Interviewer: What surface does the binder cover on this target, a DUF6957 domain-containing protein from Alteromonadales?

Designer: It spans a largely hydrophobic face of the N-terminal helices, neighbouring strands and loops, and the C-terminal end. All structures and outcomes here are computed, each effect coming from a comparison of modelled interfaces rather than a measurement.

Interviewer: The target sequence is: MKTTPTAHLNNLVSAFNHEGDLFDAGCDECDIDLYKSKSRKLFPYKSICVVKSWMWWDFEVTEEQSSLLKQNGQHASLIKADNVIDDETGRFRSGDWVRSSPLVSFTENCIFETQNTVYLLVGKGSRKTVSLDTAIAFV

The starting binder, our first reference, is: NLNDMKKIKKADDLEELDESEEKVEKRIDDIVEEAKKNPNDKNIMKLTKKLSKILRYHYAPSLQKKVISAFEKFAKLLQ

Computed backbone of the complex, before any changes:
């Protein structure tokens, strides 16, 4: 069932403006080098993007959509982060916001792997559920 | 929608467009003014997609805030 235009707009605003619940994940700043080293061992061919002020979005999907993600080794979650600390590819400048592709794996309570990029989550973050329409609005 | 699922799978592969922040801010303002002139559902949703595209290709925090403010204005226009 499609949402109304007004509901869709309100969902977009809410996704960016409303904080989710505190989510007990992320590493301390003093451990960044440790977890970058672990990430390189786990995923030697993926770039690392270190982020703060992150929010974990779970997005609502149908069973069919979930099956499509799982066929690709993905889950219906992504990271929206408002403060890139360091991106080794140079695609994001310090202070940029970023949105990841869907989760492939989450390890060590801070290593958020996606298909092309490992996001190292630093500091406290939050978690909330958003609609699929919201998650894809800017892709 | 399979096309939408394909796009979200590759969201972090996009590169920022080489466009000045000032130029993008003006484009957002122009989109908001167009919405005020023609606030019907079809036009507002078309313009919402244009604003969402700005978020896709521009990672400056100031632009994110400006687009979200524009979404709020669009929601009021549809009331």
């Amino acid at each position: 069932m499609k949402t109304t235009p007004t509901a869709h707009l309100n969902n977009l605003v809410s996704a960016f403006n409303h904080e989710g619940d505190l989510f007990d994940a992320g590493c301390d700043e003093c451990d960044i080098d440790l977890y970058k080293s672990k990430s390189r061992k786990l995923f030697p061919y993926k770039s690392i993007c270190v982020v703060k002020s992150w929010m974990w979005w779970d997005f609502e999907v149908t069973e069919e959509q979930s099956s499509l993600l799982k066929q690709n080794g993905q889950h219906a979650s992504l990271i929206k982060a408002d403060n890139v600390i360091d991106d080794e590819t140079g695609r994001f400048r310090s202070g940029d916001w970023v949105r990841s592709s869907p989760l492939v794996s989450f390890t060590e309570n801070c290593i958020f792997e996606t298909q092309n990029t490992v996001y190292l989550l630093v500091g406290k973050g939050s978690r909330k559920t958003v609609s699929l329409d919201t998650a894809i609005a800017f892709v | 929608n399979l096309n939408d699922m394909k796009k979200i799978k590759k969201a972090d592969d996009l590169e920022e467009l080489d466009e000045s922040e000032e130029k993008v801010e003006k484009r957002i303002d122009d989109i908001v003014e167009e919405a005020k002139k023609n606030p019907n559902d079809k036009n507002i949703m078309k313009l919402t997609k244009k604003l969402s595209k700005i978020l896709r290709y521009h990672y400056a925090p100031s632009l994110q805030k400006k687009v979200i403010s524009a979404f709020e204005k669009f929601a009021k226009l549809l009331q």

For E16P, in the loop after the binder's first helix, give the predicted direction of any change in binding.

Designer: Upward: predicted binding improves. Glutamate forms a salt bridge with target R93 but sits near the negatively charged D96. Proline gives up both and rests against target R91 and F92, while binder D12 gains a hydrogen bond to the backbone of target S101. The ring may stiffen the loop in a suitable shape. E16P joins the reference.

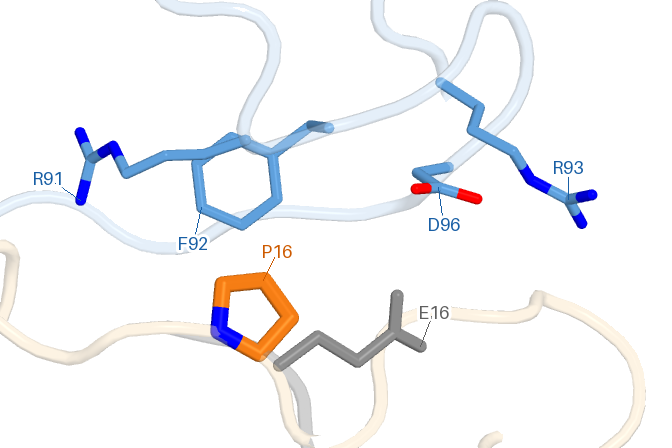
E16P beside target R91, F92, R93 and D96, with the old side chain gray, the new one orange and target residues blue. The close-ups each come from a single predicted structure, whose polar contacts are dashed; only those that persist from model to model count as bonds in the text.

Interviewer: Which way does predicted binding move with H58Y, in the loop after helix 3?

Designer: Nowhere; it stays about flat. Both residues hydrogen-bond to target W97 through their backbone, so the choice of ring probably matters little. Histidine stays.

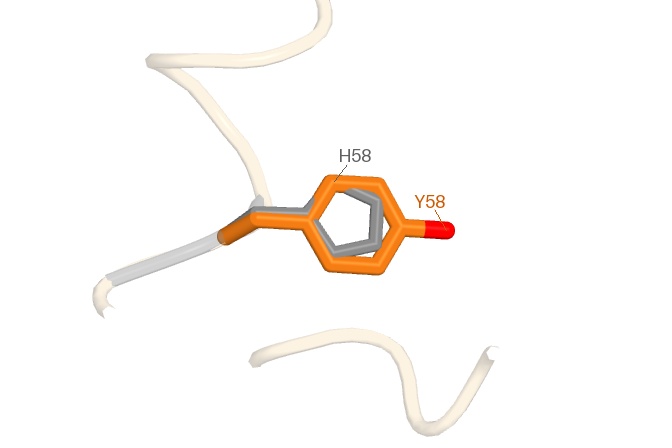
H58Y, with no target residue close enough to be drawn.

Interviewer: Can K9L in helix 1, with D13E in the following loop, out-bind the reference?

Designer: No, the prediction is roughly a tie. Lysine lies against target L68, L69, N72 and Q74 and makes hydrogen bonds there, whereas leucine only grazes that patch. Glutamate keeps aspartate's hydrogen bond to target N116. Lysine's contacts appear dispensable, though the paired mutations could offset each other. Neither is kept.

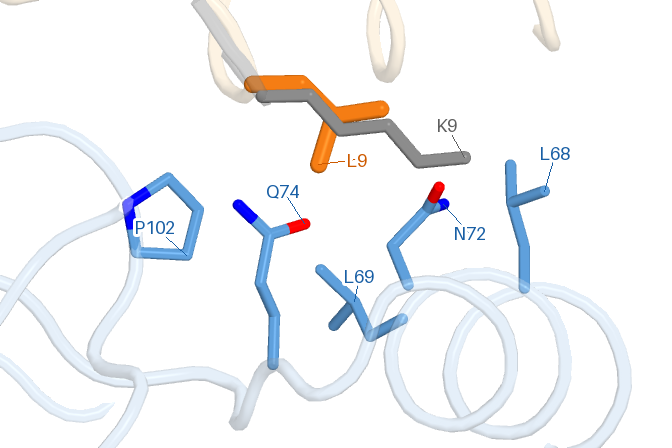
K9L near target L68, L69, N72, Q74 and P102.

Interviewer: Would D4E, in helix 1, disrupt binding?

Designer: No, modelled binding looks undisturbed. Either acid touches target I136 and sits near the like charge of D133, so the extra length changes little. The reference stands.

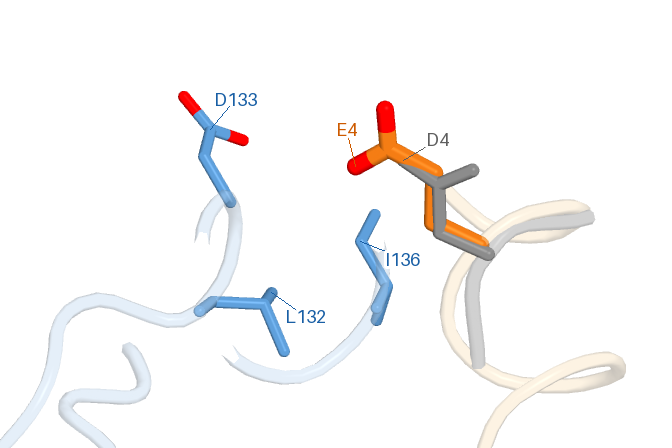
D4E near target L132, D133 and I136.

Interviewer: For I8V in helix 1, together with D13E, what is the expected direction?

Designer: No real change is expected. Isoleucine meets target F59, P102, A135 and I136. The smaller valine loses A135 but still covers the rest of this hydrophobic patch, and position 13 again holds target N116. Neither mutation goes forward.

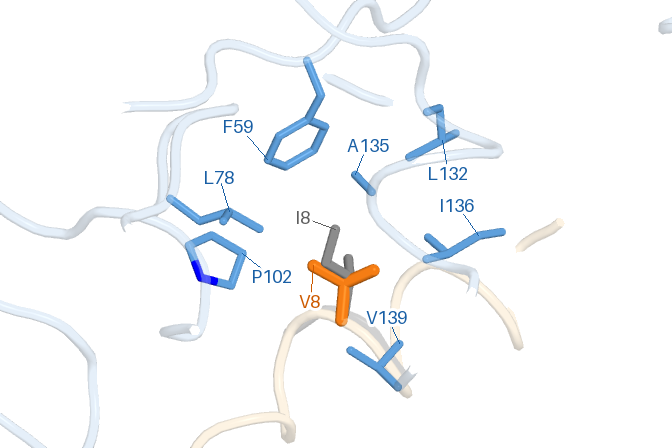
I8V among target F59, L78, P102, L132, A135, I136 and V139.

Interviewer: Where does E15I, in the first loop, take binding?

Designer: It stays about level in the prediction. Glutamate leans on target R91, while isoleucine finds no lasting partner. That contact seems to contribute little, and E15 remains.

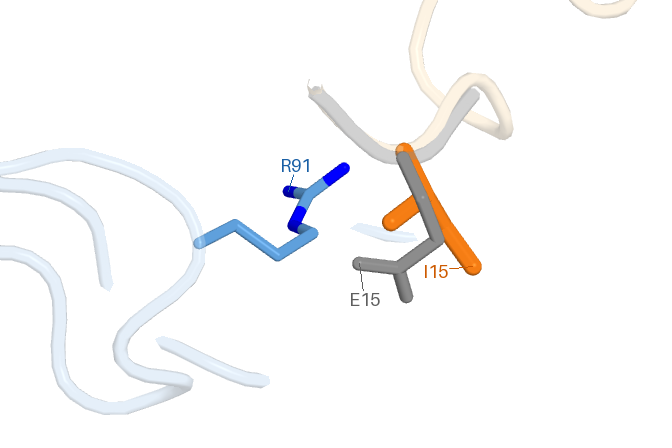
E15I beside target R91.

Interviewer: Can I44L, in helix 3, beat the reference?

Designer: No, it is predicted to tie. Isoleucine only brushes target L9, and leucine has no consistent target contact. The position looks peripheral, and isoleucine stays.

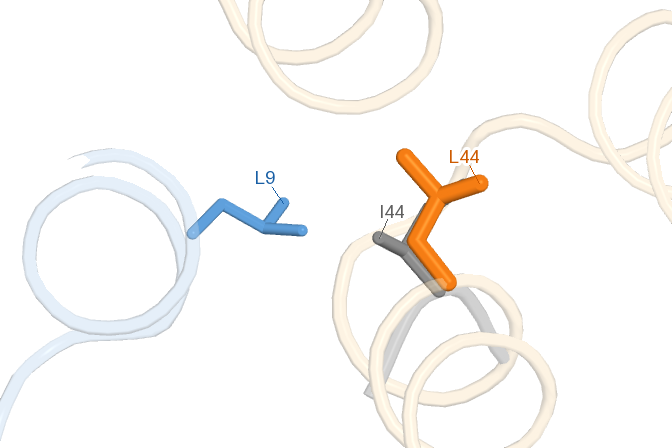
I44L near target L9.

Interviewer: Would A60S, in the loop before helix 4, disrupt binding?

Designer: Yes, predicted binding weakens. Alanine lightly touches target D96 and W97, while serine hydrogen-bonds to D96 through its own backbone. An added bond doesn't explain a loss, so the cause is unclear. Alanine is retained.

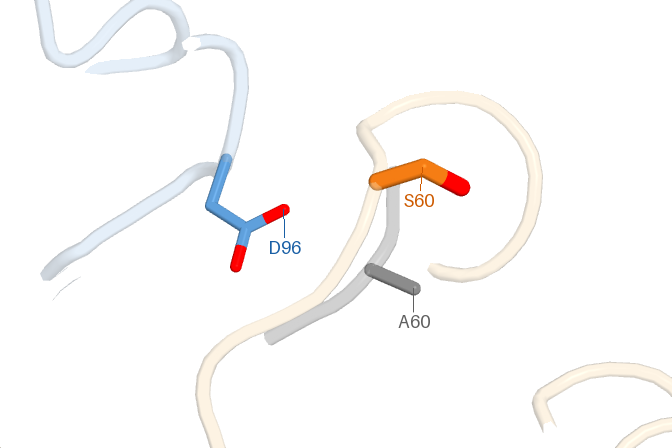
A60S beside target D96.

Interviewer: For S52N, in helix 3, what direction is predicted?

Designer: Upward: modelled binding improves. In the reference, serine touches target A137, and asparagine reaches F138 as well. The larger side chain may fill the space by the target's C-terminal end better, although binder K9 loses its hold on target L68. S52N joins E16P in the reference.

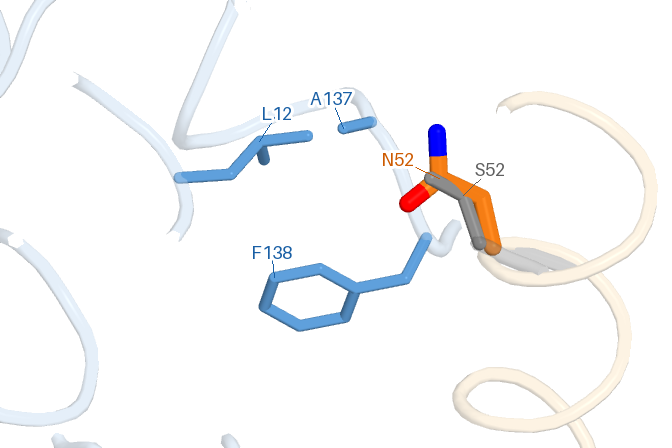
S52N near target L12, A137 and F138.

Interviewer: Which way does binding move with L14I, in the first loop?

Designer: The prediction is essentially flat. The backbone hydrogen bond to target R91 survives, and isoleucine adds a contact with target V139 to no evident benefit. Leucine stays.

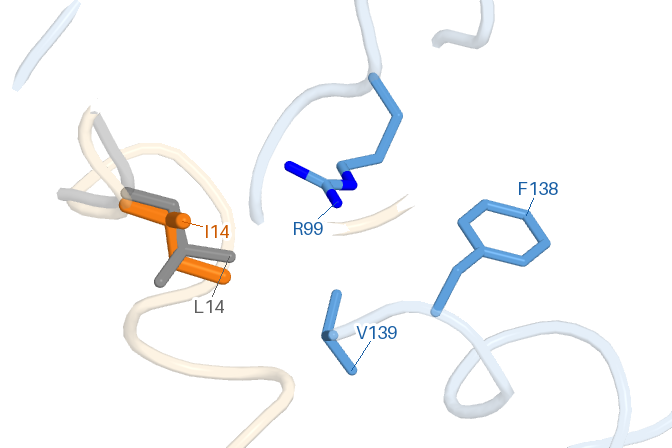
L14I near target R99, F138 and V139.

Interviewer: Can P16K, with L78F at the end of helix 4, out-bind the reference?

Designer: No, it is predicted to fall short. Lysine gains a salt bridge to target D96 and a hydrogen bond to R91's backbone, but leaves F92 and approaches the positive R93. At binder position 78, leucine's contact with target P5 gives way to phenylalanine's with L9, and binder D41 also loses P5. A looser loop, charge repulsion or the bulkier ring could be responsible; the pair doesn't separate them. Both are dropped.

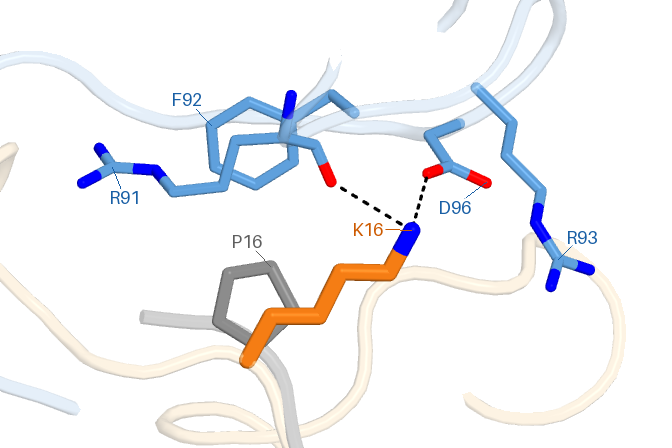
P16K beside target R91, F92, R93 and D96.

Interviewer: Would Y59F, in the loop after helix 3, with I68Q in helix 4, disrupt binding?

Designer: No, the pair enhances predicted binding. Phenylalanine loses tyrosine's hydrogen bond to target R99 but keeps its seat against F92 and D96 through R99, and its backbone pairing with W97. Glutamine, like isoleucine, lies against target F16. Binder R56 also gains a backbone hydrogen bond to target R99. The hydroxyl seems unnecessary, but neither mutation can be credited alone. Both enter the reference.

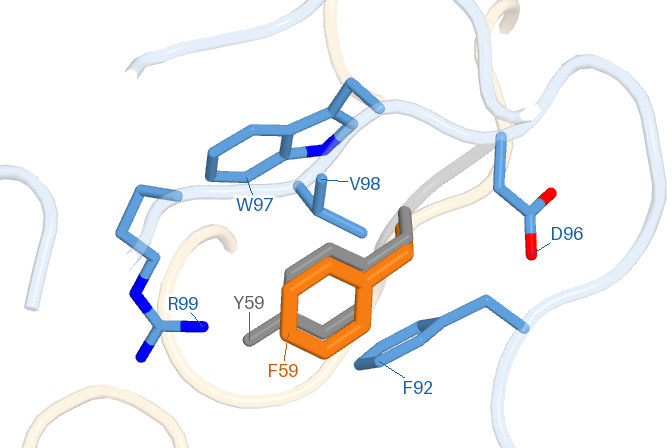
Y59F among target F92, D96, W97, V98 and R99.

Interviewer: For P16L, back in the first loop, what change is expected?

Designer: Downward: predicted binding deteriorates. Leucine touches target R91 and F92 just as proline does, though binder E15 slips off R91. Since similar contacts aren't enough, I infer that proline's restraint on the backbone matters, which also fits the glutamate and lysine results. Proline stays.

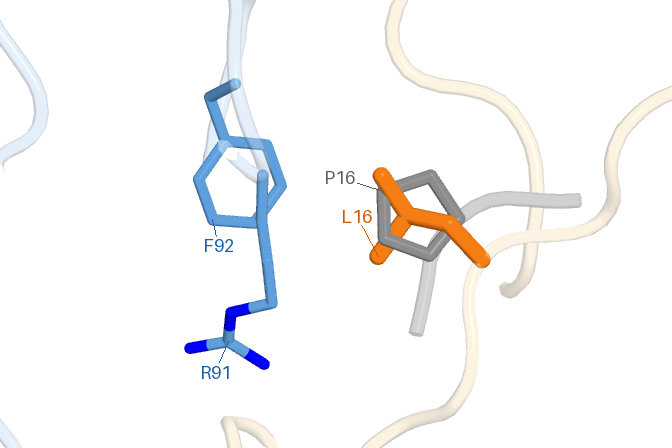
P16L beside target R91 and F92.

Interviewer: Which direction does binding take with binder mutations F59W, in the later loop, and F74R, in helix 4?

Designer: Steeply downward in the prediction, with no reliable bound arrangement from which to read new contacts. In the reference, binder F59 nestles against the target's W97 loop and F74 against target L9. Tryptophan may be too large, or arginine's charge may be unwelcome beside leucine; either or both could be the cause. Neither is kept.

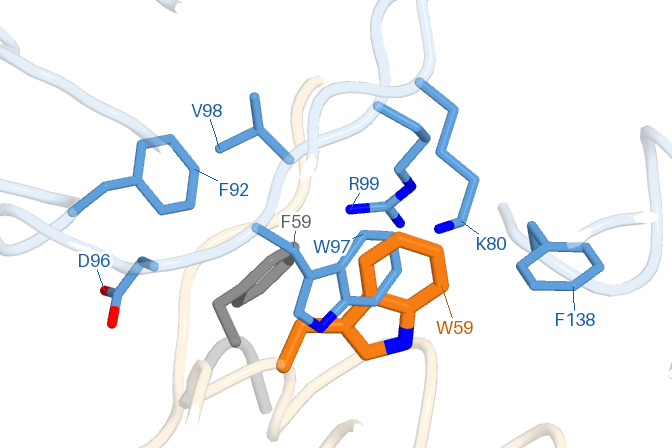
F59W laid onto the earlier design's pose, among target K80, F92, D96, W97, V98, R99 and F138.

Interviewer: Can P61L, at the start of helix 4, outdo the reference?

Designer: No, they are about even in the model. Proline touches target G95 and leucine touches D82 instead, apparently an equal trade. P61 remains.

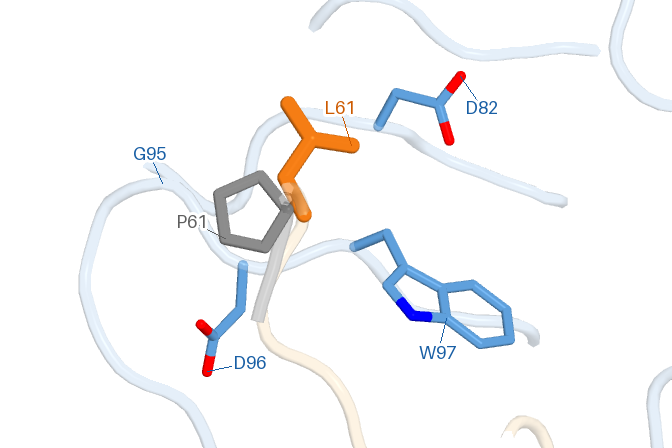
P61L near target D82, G95, D96 and W97.

Interviewer: Would K9F, in helix 1, disrupt binding?

Designer: Yes, predicted binding suffers. Lysine now touches only target L69. Phenylalanine adds L68, N72 and a backbone hydrogen bond to Q74, yet binder M45 loses target L9 and binder F59 loses target V98. The bulky ring may shift the binder, a cost not apparent with leucine, but that is uncertain. Lysine stays.

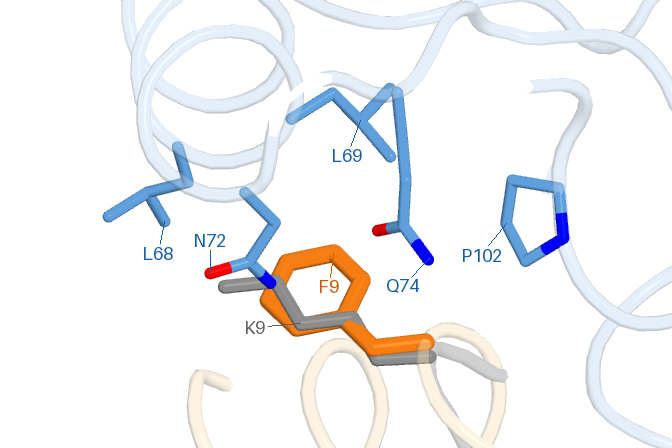
K9F near target L68, L69, N72, Q74 and P102.

Interviewer: Which design comes out best overall?

Designer: The one carrying E16P, S52N, Y59F and I68Q. It is predicted to bind far better than the start, with a confidently modelled interface.

Its sequence is: NLNDMKKIKKADDLEPLDESEEKVEKRIDDIVEEAKKNPNDKNIMKLTKKLNKILRYHFAPSLQKKVQSAFEKFAKLLQ

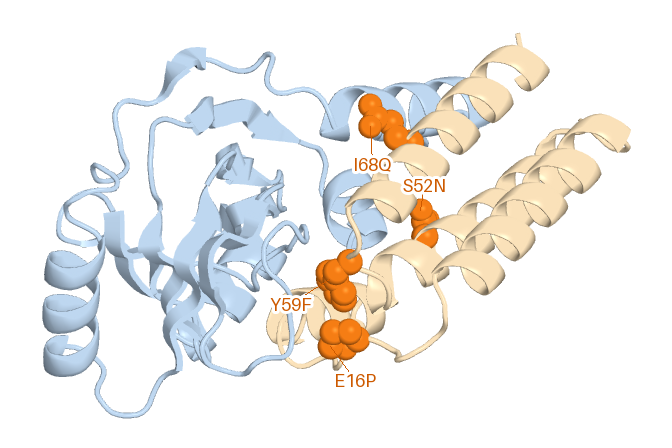
The final complex, with the target pale blue, the binder pale orange and the side chains that differ from the start as orange spheres.

Interviewer: What does this target want from a binder?

Designer: The predictions favor proline at binder position 16, against target R91 and F92, and asparagine over serine at 52, beside target A137. They favor phenylalanine at 59, on the target's W97 loop, together with glutamine at 68, on target F16.

Around these, binder D12 hydrogen-bonds to target S101, T114 and Y119, while Q64 bonds to target K80 and D82. Hydrophobic binder residues M45, F71, F74 and L78 cover target L9, L55 meets target W97 and F138, and M5 and I8 cover the patch around target L69 and L78. Most of those positions are never varied, so their importance is inferred from contacts.

The predictions disfavor leucine at 16, serine at 60, phenylalanine at 9, and the pairs P16K with L78F and, above all, F59W with F74R. They favor a snug fit and a restrained loop over simply adding contacts.